User: The target is the putative PTS IIA-like nitrogen-regulatory protein PtsN from Leptonema: MNLKDIIPADRIFHYSESPADKYALLEDLMDRTLAGTAFVNKREKILEALLDRERSMSTGIGSGIAIPHCSTQHIEGMLASIAILNEKLPFEAVDDRPVGIVVLLLLSRNDFDRHIKTLAAIARAFNQENLRDAVAATTTADEVVALFEKLG

The starting design is a nanobody, numbered sequentially along its chain: QVQLVESGGGLVQAGGSLRLSCAASGFTFSRSIMWWYRQAPGKEREWVAAIDTSDSTTWYADSVKGRFTISRDNAKNTVYLQMNSLKPEDTAVYYCNVLPLAPPNLGSQYWGQGTQVTVSA

A model of the two together, with the target as the first chain:
Amino acid sequence: MNLKDIIPADRIFHYSESPADKYALLEDLMDRTLAGTAFVNKREKILEALLDRERSMSTGIGSGIAIPHCSTQHIEGMLASIAILNEKLPFEAVDDRPVGIVVLLLLSRNDFDRHIKTLAAIARAFNQENLRDAVAATTTADEVVALFEKLG
Amino acid sequence: QVQLVESGGGLVQAGGSLRLSCAASGFTFSRSIMWWYRQAPGKEREWVAAIDTSDSTTWYADSVKGRFTISRDNAKNTVYLQMNSLKPEDTAVYYCNVLPLAPPNLGSQYWGQGTQVTVSA
């Protein structure tokens, strides 16, 4: 499973300025991810599930990466997106370092196999220092897609 | 090194109960997703129940909803599967599984050796 197959170009977002905190970022990123989908009709329920999950235990996995995620009955299939932040945010990450790359994952409640395979693929890809450094240096979605094809 | 040791399997009559345990070591237990697969002879593995790094988020396969409960004890590095109202269709080897979401072993999946559950009619 390659990152280019998980995160499409229209769900790659560069933030020149970061929202006030991680919860504001998750709300904004989720809204961008849902835009143009039928799932916007369930926005509040999806947001509640996402924020509840992050509040229970931070999804900051270290080295400036977070993988906020939730499973909800209000999503069919899978939606994934990435925020690349010029200004890193505190995220209560496992290594106490601020986060600059945030991969959002929204999944159907009943598809645990896809959930775990997708999370594993994202975590393994971003465990590569060269991918993290290259993605952080991008300014366009096309650059990110090319990196996913080569290194993802 | 990652170790997952399942226990609590055995032979039980239909309608009975069993509690499976999975003792874990070698990874950051509190930052890991844990789940159970099962595999009956001649069938593909199927996931049964899962628990996120938070114990507030759980998943259940439709075939076990309302009968099985997954839980975790971070102080003991142990995940549990309480199985009630057991049916012959629940007969399988049950495997404990982990995905660490923190170093060490970030993003690598591991599973144990399994424990046999046999439900007699």

How does it sit on the target?

Reply: The structures, like every gain or loss described here, are computed estimates rather than measurements. Binder I33, W35, W47, A50 and W59 surround target F112, while binder L99 lies against the same helix. Binder R31, D52 and T53 add polar contacts, and binder A102 and L106 extend the interface along CDR3.

User: Binder L99 touches target I116, L119 and A120. How does L99R stack up against the start?

Reply: Far behind in predicted binding. The nanobody adopts a different pose, with R99 forming a salt bridge to target D31 near the like-charged target R43. The original hydrophobic patch probably cannot accommodate a charge.

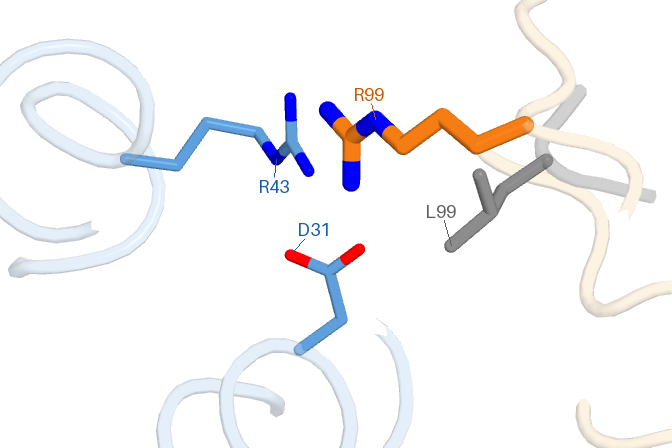
L99R near target D31 and R43, with the old binder laid onto the new pose, the old side chain gray, the new orange and target residues blue. Each close-up shows one of several predicted models, with close polar atoms joined by dashes; the text goes by what most predictions agree on, which may be fewer bonds.

User: In CDR1, binder R31 contacts target M57 and V94 and hydrogen-bonds to the G60 backbone. What is the effect of R31G?

Reply: Unfavourable: modelled binding suffers. Glycine only grazes target M57, and losing arginine's reach and hydrogen bond is the likely cost.

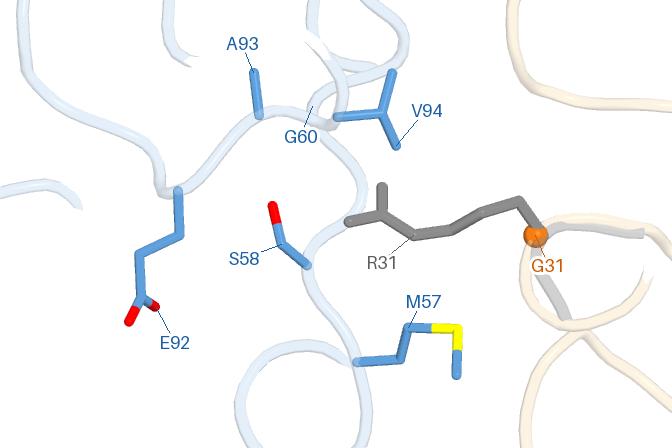
R31G near target M57, G60 and V94.

User: Binder L99 rests on the helix, and L106 meets target I61, A123 and N127. Would you expect L99Q with L106M to help?

Reply: No, they are predicted to hinder engagement severely. M106 keeps the same partners, but Q99 retains only target A120. Binder I33's packing and R31's hydrogen bond also disappear. A polar glutamine may suit the helix poorly, though the two substitutions cannot be separated here.

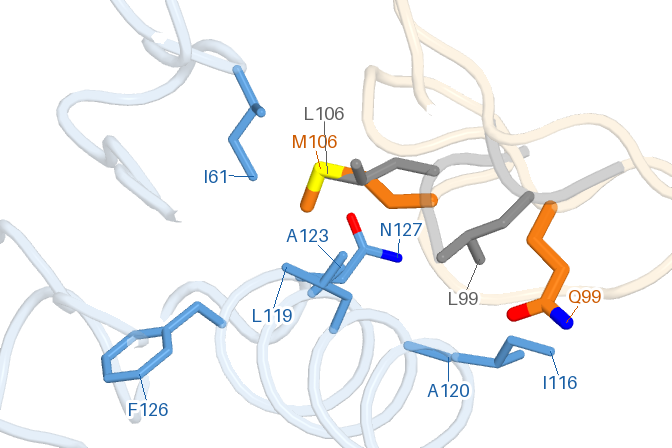
L99Q and L106M near target I61, I116, L119, A120, A123 and N127.

User: Binder G107 in CDR3 only brushes target A120, A123 and R124. Where should G107A rank?

Reply: Above the start in predicted binding, so it becomes the incumbent. Alanine nestles against target A123 and R124, and its backbone hydrogen-bonds to R124, although binder L106 loses target A123. The methyl group probably fills a small gap and steadies the loop.

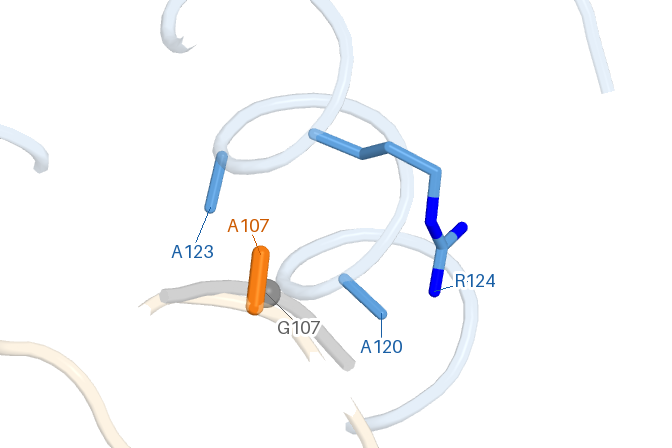
G107A beside target A120, A123 and R124.

User: In CDR2, binder D52 forms a salt bridge with target R53 and a hydrogen bond with target H69. How does D52Y compare with the incumbent?

Reply: Its computed binding falls behind. Tyrosine contacts both residues and hydrogen-bonds to target H69 and H115, but the salt bridge goes, as does binder T53's bond to target R53. A negative charge seems to suit this spot better.

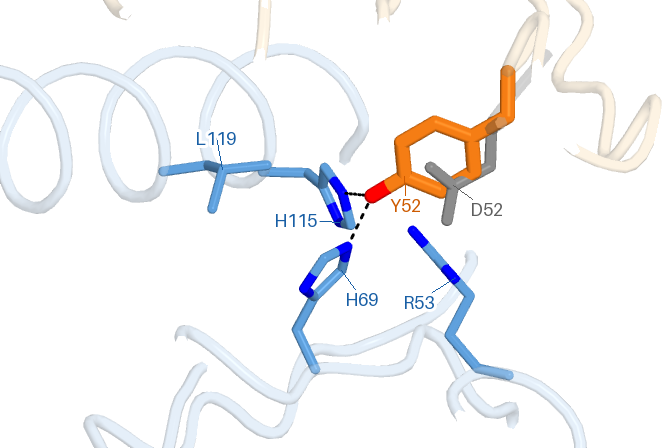
D52Y among target R53, H69 and H115.

User: Binder R31 now bonds to the target backbone at both S58 and G60, while touching M57 and V94. How would you characterise R31W?

Reply: Unfavourable for predicted binding. Tryptophan lies against target M57, S58 and V94 but makes neither hydrogen bond, and its broad surface apparently cannot compensate.

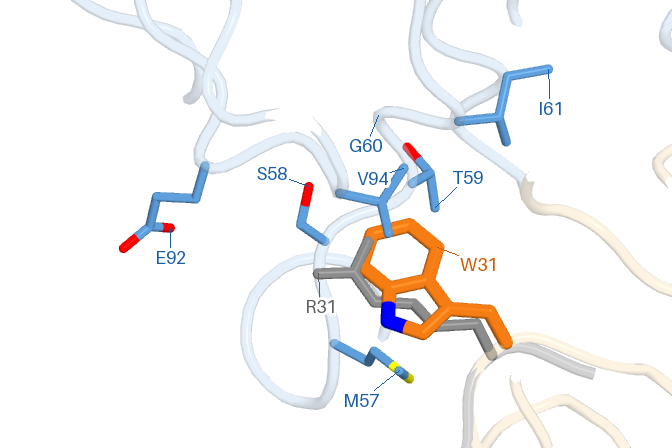
R31W near target M57, S58, G60 and V94.

User: Binder I33 touches target F112 and I116, and binder A50 also meets F112. Should I33T with A50T help?

Reply: No, engagement is expected to suffer greatly, and no reliable pose emerges. Placing hydroxyl groups in the hydrophobic cluster around target F112 may be costly, but either substitution could be responsible.

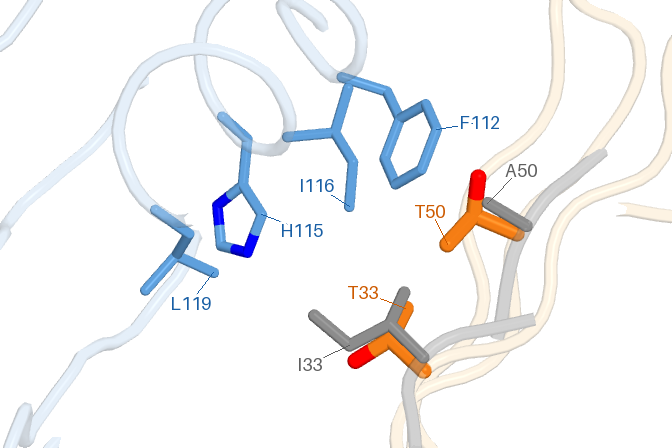
I33T and A50T laid onto the earlier design's pose, near target F112 and I116.

User: Returning to binder L99, against target I116, L119 and A120, where does L99F rank?

Reply: Far below the incumbent in predicted binding, and the nanobody cannot be placed with confidence. Hydrophobicity alone seems insufficient, since a rigid ring may not fit where leucine does.

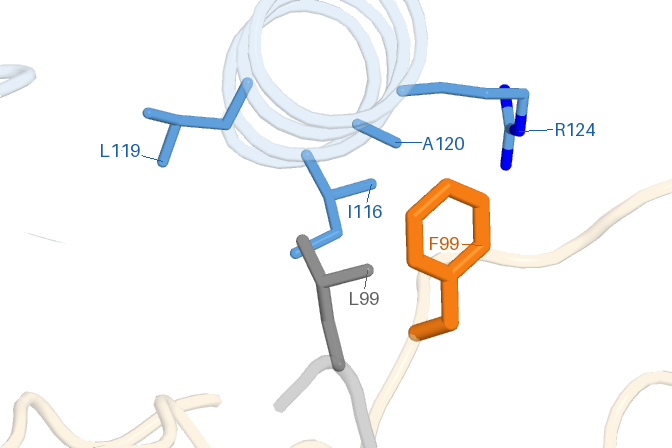
L99F laid onto the earlier design's pose, near target I116, L119 and A120.

User: Binder W35 sits against target F112 and I116. How does W35M stack up?

Reply: Ahead in modelled binding, so it joins G107A in the incumbent. Methionine touches the same two residues, leaving the gain unexplained by contacts alone. Its flexible chain may fit them more comfortably.

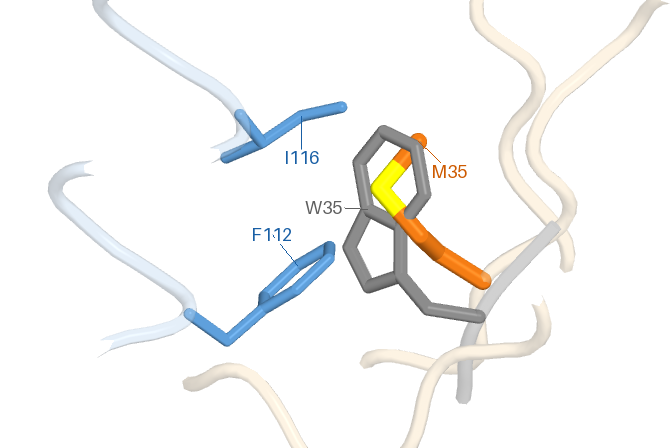
W35M beside target F112 and I116.

User: Binder P103 in CDR3 scarcely reaches target I61 and V94. What does P103L do?

Reply: Predicted binding suffers. Leucine gains a contact with target N127 and a backbone-to-backbone hydrogen bond with target I61, so the contacts do not explain the decline.

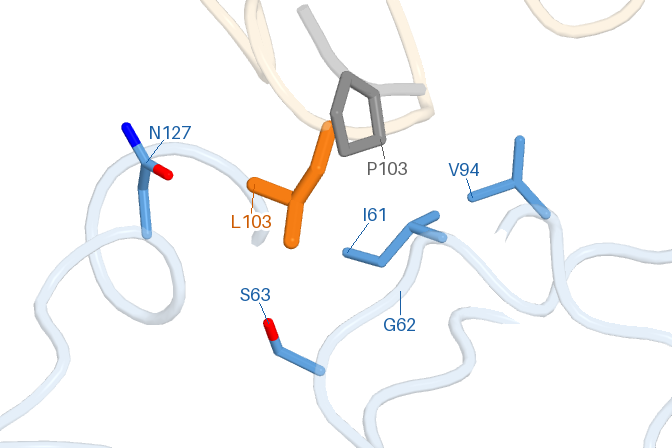
P103L near target I61, V94 and N127.

User: Binder T53 hydrogen-bonds to target R53. Would T53P help engagement?

Reply: No, it is predicted to hinder it badly. Proline touches target M57 and loses the bond. Its ring restricts the backbone, which may distort CDR2 right beside binder D52.

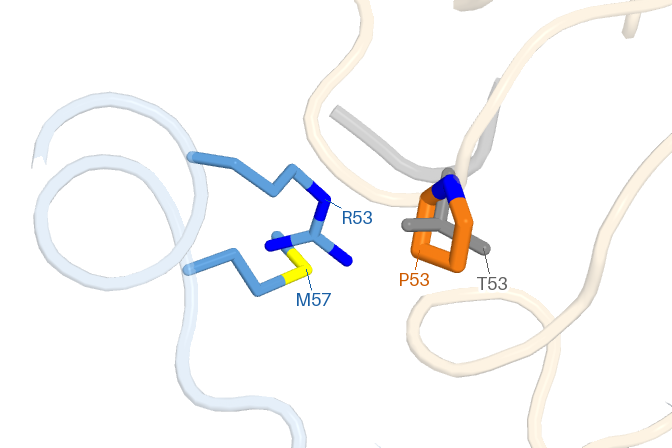
Binder T53P near target R53 and M57.

User: R31S replaces the binder arginine that bonds to target S58 and G60. How should it rank?

Reply: Far below the incumbent in computed binding, with no dependable pose. Serine can form hydrogen bonds, but is probably too short to reach that target loop.

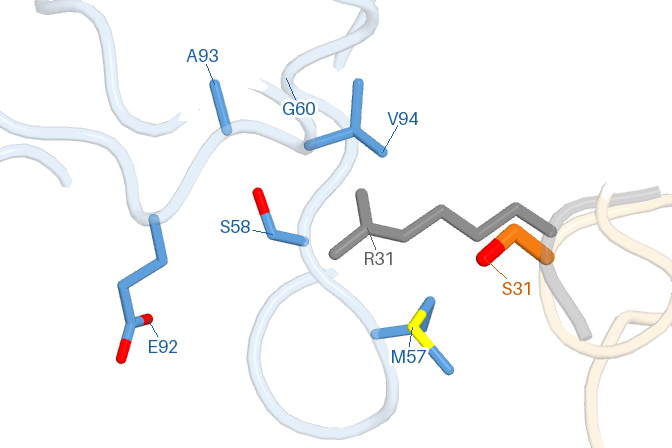
R31S laid onto the earlier design's pose, near target M57, S58, G60 and V94.

User: Binder T58 makes a backbone hydrogen bond to target R109, while binder P103 skims target I61 and V94. How does T58L with P103L compare?

Reply: It trails the incumbent in predicted binding. L58 has no lasting target contact, while L103 bonds to the backbone of target I61 and touches I61 and N127. Binder L99 gains target L119, but binder L106 loses target N127 and binder A107 loses target A123. P103L was unfavourable alone, so T58L's share is unclear.

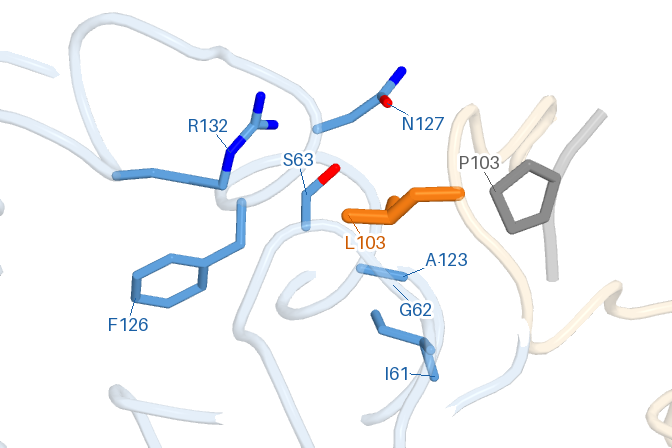
P103L in the paired variant, near target I61, A123 and N127.

User: Binder R31 combines its bonds to the target backbone with packing against target M57 and V94. What is the effect of R31Y?

Reply: Unfavourable: expected binding drops. Tyrosine preserves the packing without the hydrogen bonds, again suggesting that arginine's long reach and donor groups matter together.

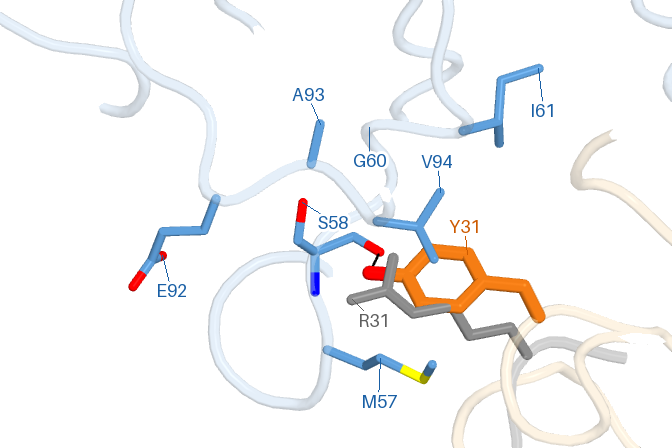
R31Y near target M57, S58, G60 and V94.

User: Binder L101 in CDR3 rests against target L119. Would you expect L101V to help?

Reply: No, the prediction is much poorer engagement, without a trustworthy pose. Valine is shorter and branches nearer the backbone, so it may miss the hydrophobic surface or reshape the loop.

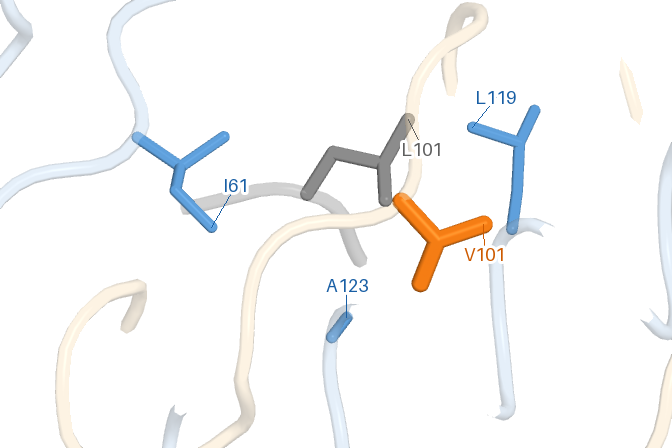
L101V laid onto the earlier design's pose, near target I61, L119 and A123.

User: Binder T53 bonds to target R53, and binder P103 grazes target I61 and V94. Where does T53L with P103H rank?

Reply: Above the incumbent in predicted binding, so both are kept. L53 settles against target M57 and T59, while H103 makes no persistent target contact. Binder S30 gains target M57, binder D52 adds packing against target H69, and binder R31 shifts its packing from target M57 to S58. Binder A102 and L106 lose target V94 and I61, respectively. Leucine's new packing is a plausible cause, but no variant isolates it.

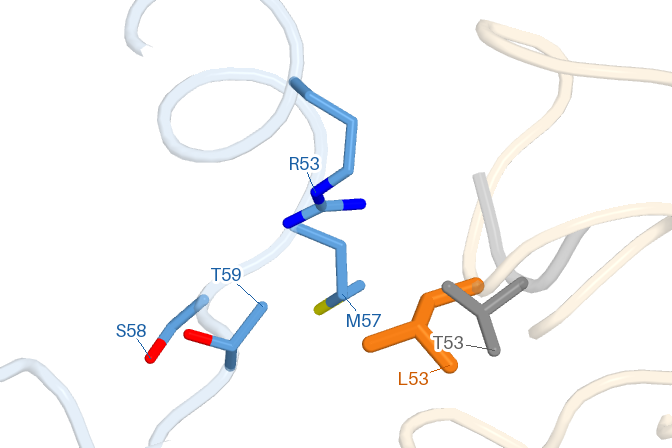
Binder T53L near target R53, M57 and T59.

User: Which design is best overall, and what does this target want?

Reply: The best carries W35M, T53L, P103H and G107A. Its predicted binding is far better than the start's, and its interface is modelled with confidence. Its sequence is: QVQLVESGGGLVQAGGSLRLSCAASGFTFSRSIMMWYRQAPGKEREWVAAIDLSDSTTWYADSVKGRFTISRDNAKNTVYLQMNSLKPEDTAVYYCNVLPLAHPNLASQYWGQGTQVTVSA

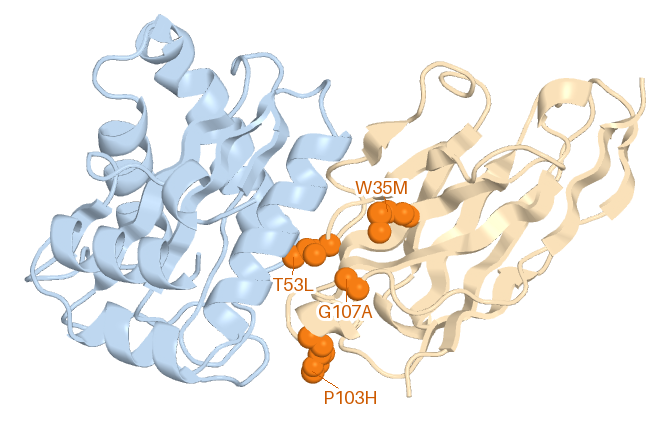
The final complex, with the target pale blue, the binder pale orange and side chains differing from the start as orange spheres.

The predictions favour a hydrophobic cradle around target F112 and I116, formed by binder I33, M35, W47, A50 and W59, with methionine preferred to tryptophan at 35. In CDR3, they favour leucines at 99 and 101 and alanine over glycine at 107.

They also favour two polar anchors. Binder R31 reaches the target backbone at S58, G60 and E92, and the acidic binder D52 pairs with target R53 and H69. Leucine at binder 53 appears to suit target M57 and T59, though it is supported only alongside P103H.

The predictions argue against small or aromatic replacements for binder R31, tyrosine at 52, proline at 53, paired threonines at 33 and 50, and leucine at 103. A charge at binder 99 fares very poorly, but so do the hydrophobic L99F and L101V, suggesting that this surface needs matching shape as well as matching chemistry.